User: The target is a bacterial tetratricopeptide repeat protein. Its sequence is: MSERDTAFDQANTHLAVGELEQAEACYREAVAADPEFFDGWHALGMTLMKQGKIKEAIGCGLQATTLEPNDLLAWTALSQMYVQDQQIAEAEFAKGNARILSLGGKVKK

The site is a mostly helical surface, and the binder is an antibody Fv, with each chain numbered sequentially. The starting design is: VH: QVQLQESGPGLVKPSETLSLTCTVSGFSIKRYAWHWVRQAPGKGLEWLGVITSDGRTRYNTPFTSRLTISVDTSKNQFSLKLSSVTAADTAVYYCARRYFLSFDHWGQGTLVTVSS VL: EIVLTQSPDFQSVTPKEKVTITCRASQSVQNALHWYQQKPDQSPKLLIKHANKLESGIPSRFSGSGSGTDFTLTINSLEAEDAATYYCQQSFLVPRTFGQGTKLEIK

What kind of evidence do we have?

Reply: Structures and binding outcomes alike are computer predictions from a modelled interface, not measurements.

User: True or false: the light-chain N31S variant and the starting design are predicted to bind about equally.

Reply: False; predicted binding is far worse. Asn31 in CDR-L1 rests against target Met46, whereas serine only grazes target Met46 and Gln80. It is probably too small for the space.

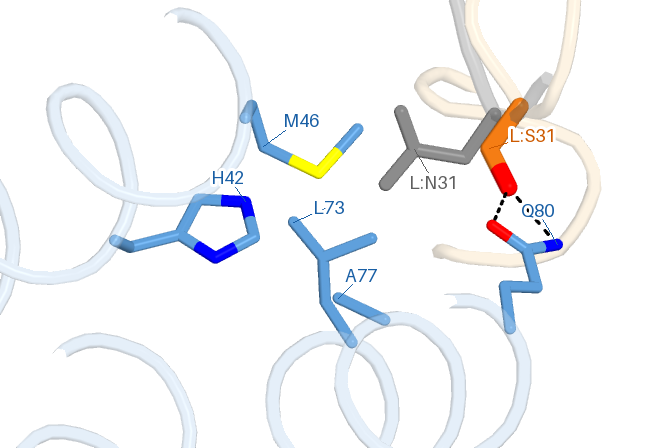
Light-chain N31S, with the old side chain gray, the new one orange, and target residues including Met46 and Gln80 blue. These views use one predicted model apiece and draw its polar contacts as dashes; a bond that most other predictions lack is treated as absent in the text.

User: Does light-chain K53Y enhance predicted affinity over the running best?

Reply: No, predicted affinity is greatly diminished. Lys53 in CDR-L2 forms a salt bridge with target Asp71 and leans on target Leu73. The variant cannot be placed reliably, but losing the charge pair is a plausible cause.

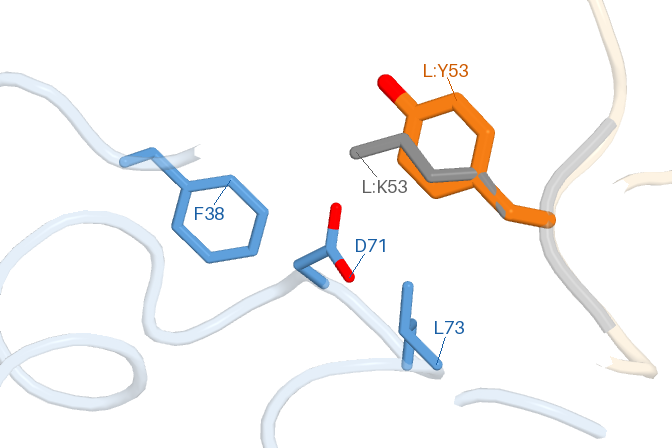
Light-chain K53Y, laid onto the earlier design's pose, with target Phe38, Asp71 and Leu73.

User: Does light-chain Q30N do anything to modelled binding?

Reply: Yes, it weakens it sharply. Gln30 in CDR-L1 touches target Met49 and Gln80. Asparagine is one carbon shorter, so reach may matter, though there is no dependable pose to confirm that.

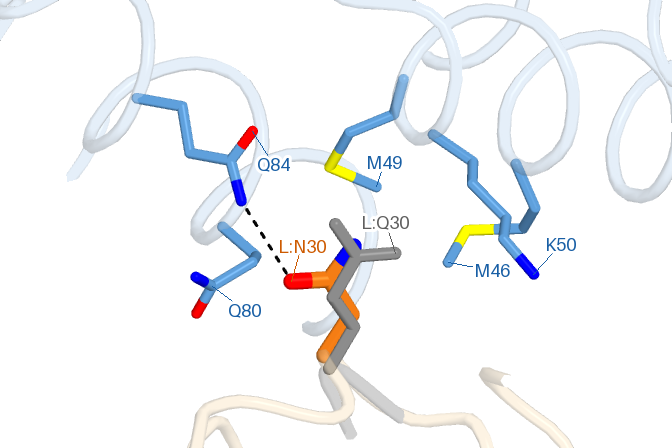
Light-chain Q30N, with target residues including Met49 and Gln80.

User: Is the light-chain N31L variant expected to bind worse than the running best?

Reply: No, far better, and it becomes the running best. Leucine keeps asparagine's contact with target Met46 and adds target Thr76 and Ala77, suggesting that this largely nonpolar patch suits a hydrophobic side chain. Elsewhere, hydrogen bonds appear from light-chain Ser67 to target Gln80 and from light-chain Arg96 to the backbone of target Ala16.

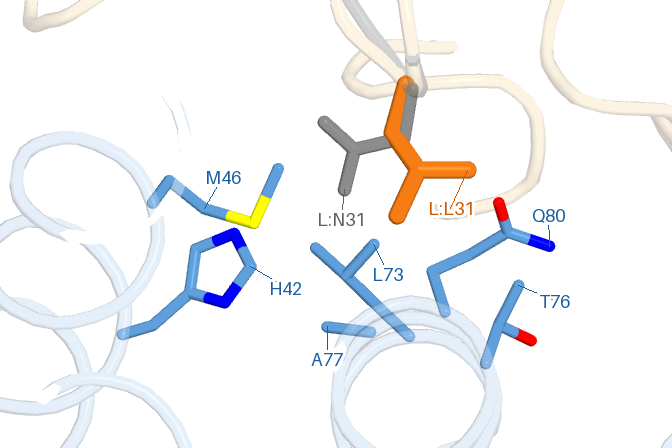
Light-chain N31L, with target residues including Met46, Thr76 and Ala77.

User: Does heavy-chain R56K bring about stronger predicted binding?

Reply: No, it weakens greatly. Arg56 in CDR-H2 makes a salt bridge with target Glu19, and the lysine variant has no trustworthy pose. Since both are positive, arginine's length or its broad guanidinium group may be what counts.

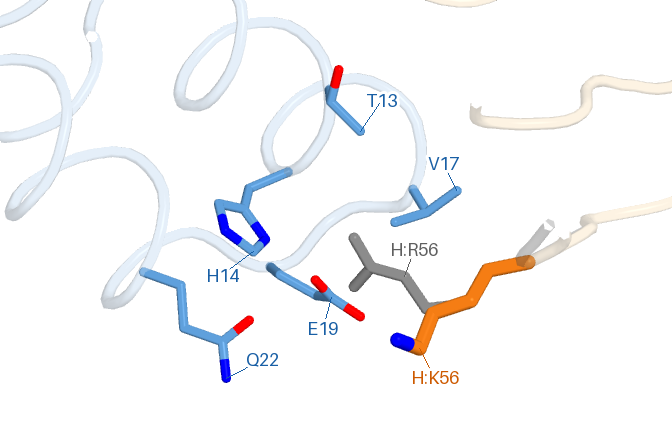
Heavy-chain R56K, laid onto the earlier design's pose, with target residues including His14 and Glu19.

User: True or false: heavy-chain R58W leaves predicted binding about the same.

Reply: False; the prediction is far worse. Arg58 in CDR-H2 lies against target Val17 and hydrogen-bonds to its backbone. The rigid, bulky tryptophan may not fit, although this variant's placement is uncertain.

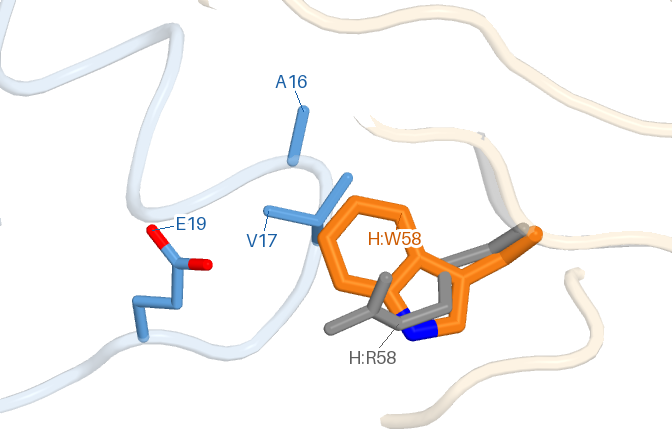
Heavy-chain R58W, laid onto the earlier design's pose, with target Ala16, Val17 and Glu19.

User: Does the heavy-chain S53G design show enhanced computed affinity?

Reply: Yes, and it becomes the running best. Neither residue at this CDR-H2 position steadily touches the target, but other contacts shift. Heavy-chain Arg56 gains a hydrogen bond to target Thr13, and heavy-chain Phe100 trades target Tyr27 for Asn12 and His42. Heavy-chain Arg31 stops packing against target Asp9, and heavy-chain Tyr99 loses its hydrogen bond to target Asp39. Glycine's flexibility may let the loops settle differently.

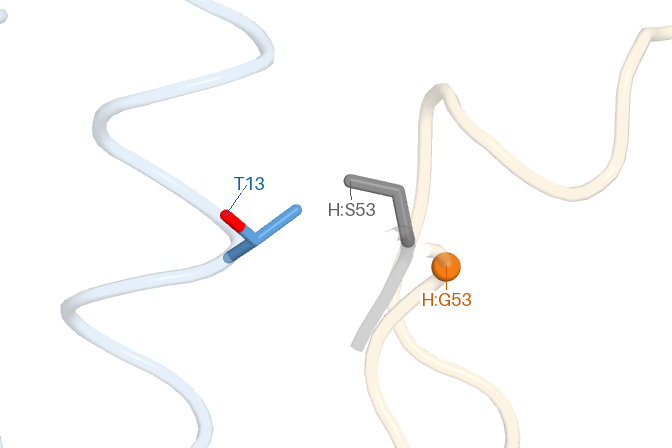
Heavy-chain S53G, with target Thr13.

User: Does heavy-chain K30S affect binding at all?

Reply: Not really; it is predicted to be neutral and is not kept. Neither lysine nor serine at this CDR-H1 position holds a lasting target contact, which probably explains the indifference.

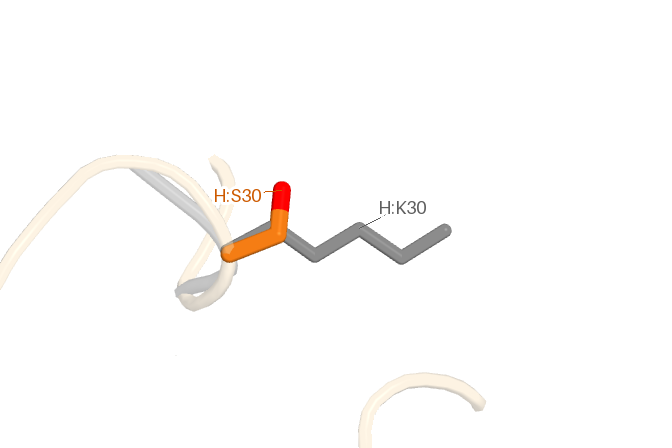
Heavy-chain K30S, with no target residue close enough to be drawn.

User: Is the light-chain H50F variant a worse binder in the predictions?

Reply: Yes, far worse. Both rings at this CDR-L2 position sit against target Leu73. Heavy-chain Phe100 loses target His42, while contacts form between heavy-chain Arg31 and target Asp9, light-chain Leu31 and target Gln80, and light-chain Arg96 and the backbone of target Leu15. These changes do not readily explain the drop.

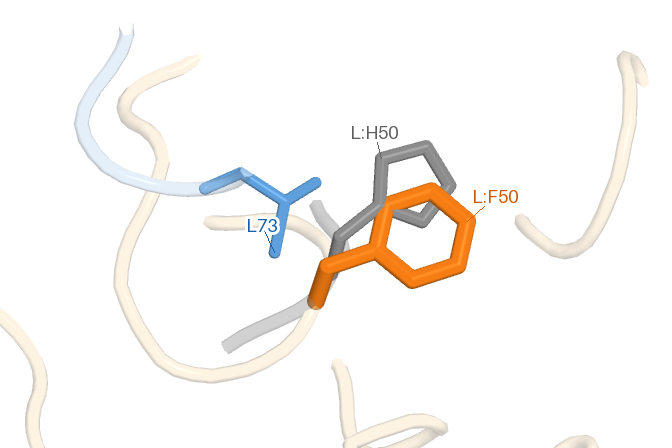
Light-chain H50F, with target Leu73.

User: Does heavy-chain R58K give stronger binding than the running best?

Reply: No; predicted binding roughly matches, so arginine stays. Lysine still touches target Val17 but lacks the backbone hydrogen bond, suggesting that bond contributes little.

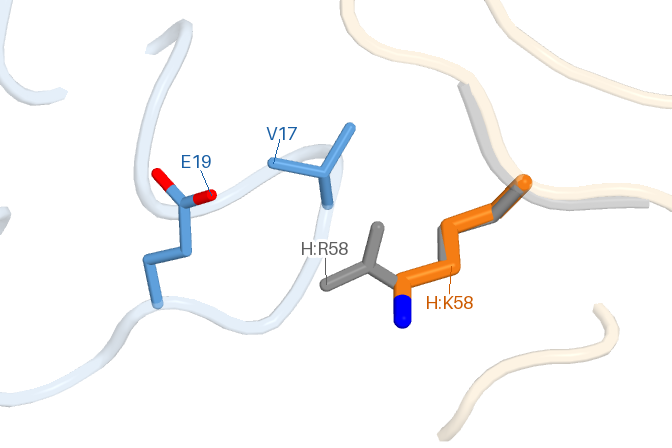
Heavy-chain R58K, with target Val17 and Glu19.

User: True or false: the heavy-chain R98E variant and the running best are expected to bind about equally.

Reply: False; it is predicted to bind better and becomes the running best. Glutamate, like arginine, meets target Ala16 from CDR-H3, and heavy-chain Arg58 gains a salt bridge with target Glu19. Reversing the charge may ease repulsion among the binder's many positive residues.

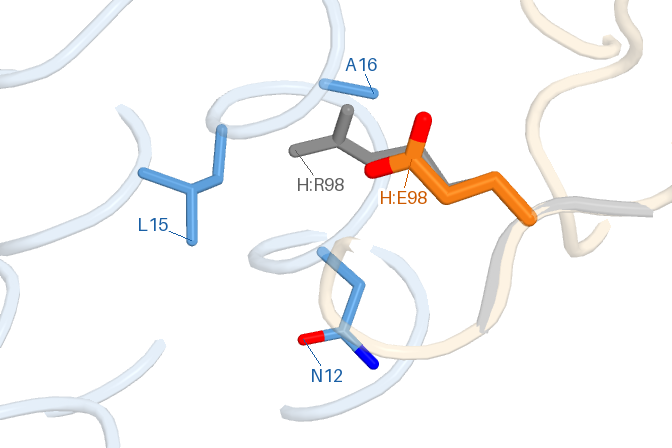
Heavy-chain R98E, with target Asn12, Leu15 and Ala16.

User: Does light-chain F92V enhance affinity?

Reply: No, modelled affinity is comparable, and the substitution is not kept. Both residues at this CDR-L3 position touch target Lys50 and hydrogen-bond to it through their own backbone, so the aromatic ring seems dispensable.

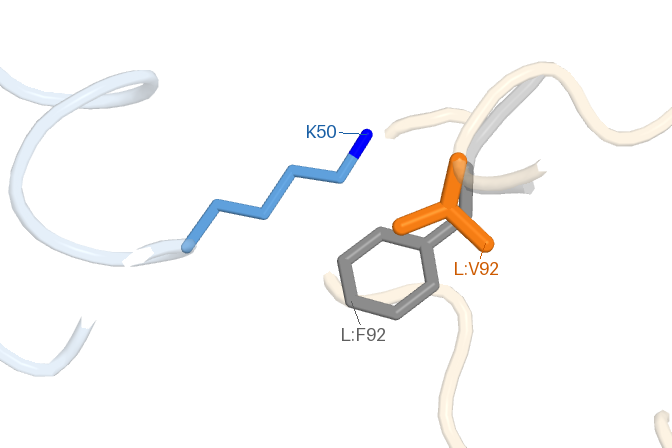
Light-chain F92V, with target Lys50.

User: Does light-chain H50Q make any difference to binding?

Reply: Not really; the prediction is neutral, so histidine stays. Glutamine keeps the contact with target Leu73 and adds a hydrogen bond to target His42. Given phenylalanine's result, this position may prefer a polar side chain.

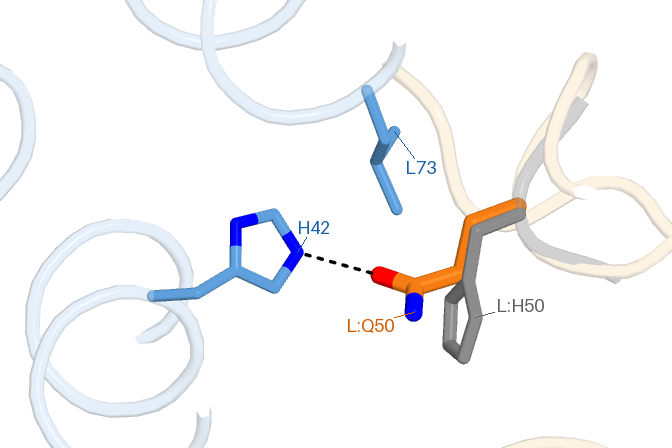
Light-chain H50Q, with target His42 and Leu73.

User: Is the heavy-chain R58I design worse at binding than the running best?

Reply: No, they are predicted to be comparable, and the running best stands. Isoleucine retains packing against target Val17 but gives up the backbone hydrogen bond and the salt bridge with target Glu19. Heavy-chain Thr52 and Arg56 also lose target Thr13, apparently at little net cost.

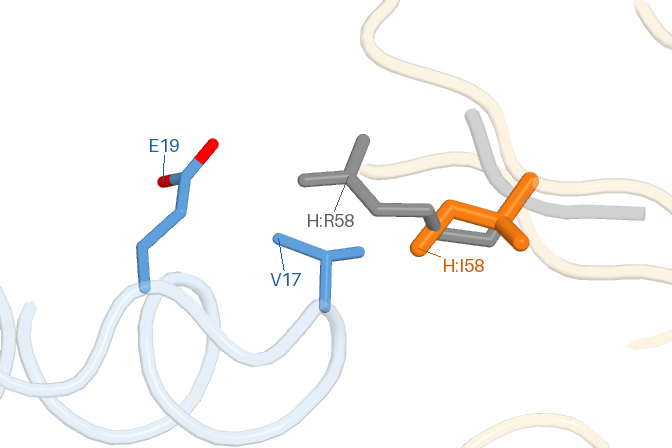
Heavy-chain R58I, with target Val17 and Glu19.

User: Does heavy-chain R58Q bring about stronger binding?

Reply: No; computed binding is about level, so arginine remains. Glutamine preserves both the packing and the backbone hydrogen bond with target Val17, losing the salt bridge with target Glu19. Charge seems optional here.

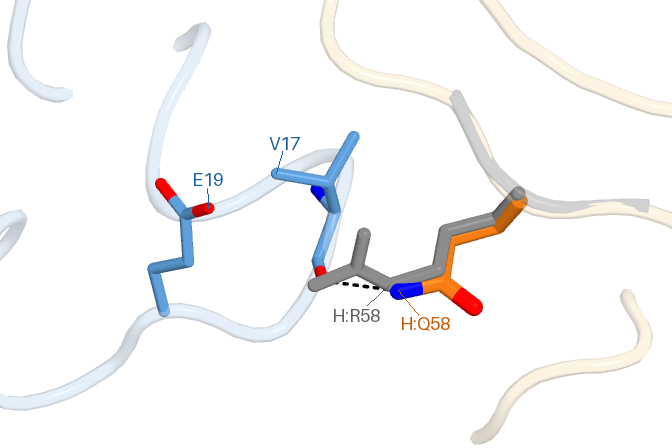
Heavy-chain R58Q, with target Val17 and Glu19.

User: Which design is best overall?

Reply: The one combining light-chain N31L with heavy-chain S53G and R98E. It has a confidently modelled interface and is predicted to bind far better than the start. Its sequence is: VH: QVQLQESGPGLVKPSETLSLTCTVSGFSIKRYAWHWVRQAPGKGLEWLGVITGDGRTRYNTPFTSRLTISVDTSKNQFSLKLSSVTAADTAVYYCAREYFLSFDHWGQGTLVTVSS VL: EIVLTQSPDFQSVTPKEKVTITCRASQSVQLALHWYQQKPDQSPKLLIKHANKLESGIPSRFSGSGSGTDFTLTINSLEAEDAATYYCQQSFLVPRTFGQGTKLEIK

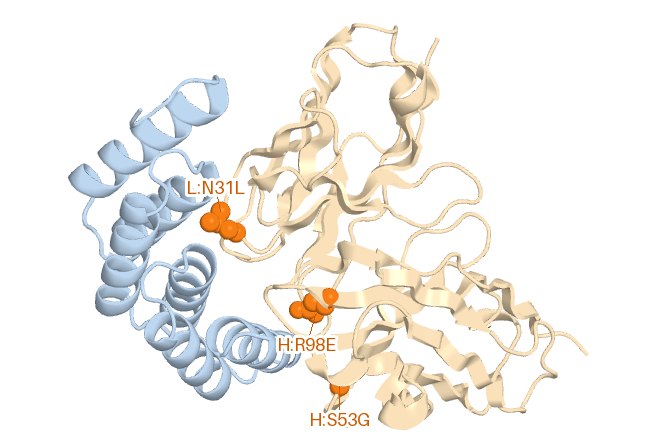
The final complex, with the target pale blue, the binder pale orange, and side chains that differ from the start as orange spheres.

User: What does this target want from a binder?

Reply: In the light chain, the predictions favor hydrophobic Leu31 against target Met46, Thr76 and Ala77, positive Lys53 beside target Asp71, the reach of Gln30, and polar histidine or glutamine at position 50.

In the heavy chain, they favor Arg56 facing target Glu19, glycine at 53 and glutamate over arginine at 98. Heavy-chain Tyr99, Phe100 and Leu101 cover a patch including target Phe8, Leu15 and Ala43, though no substitution tests them. Heavy-chain position 58 accepts arginine, lysine, isoleucine or glutamine, all touching target Val17, while heavy-chain 30 tolerates serine and light-chain 92 valine.

The predictions argue against shortening light-chain 30 or 31, placing phenylalanine at light-chain 50 or tyrosine at light-chain 53, and using lysine at heavy-chain 56 or tryptophan at heavy-chain 58.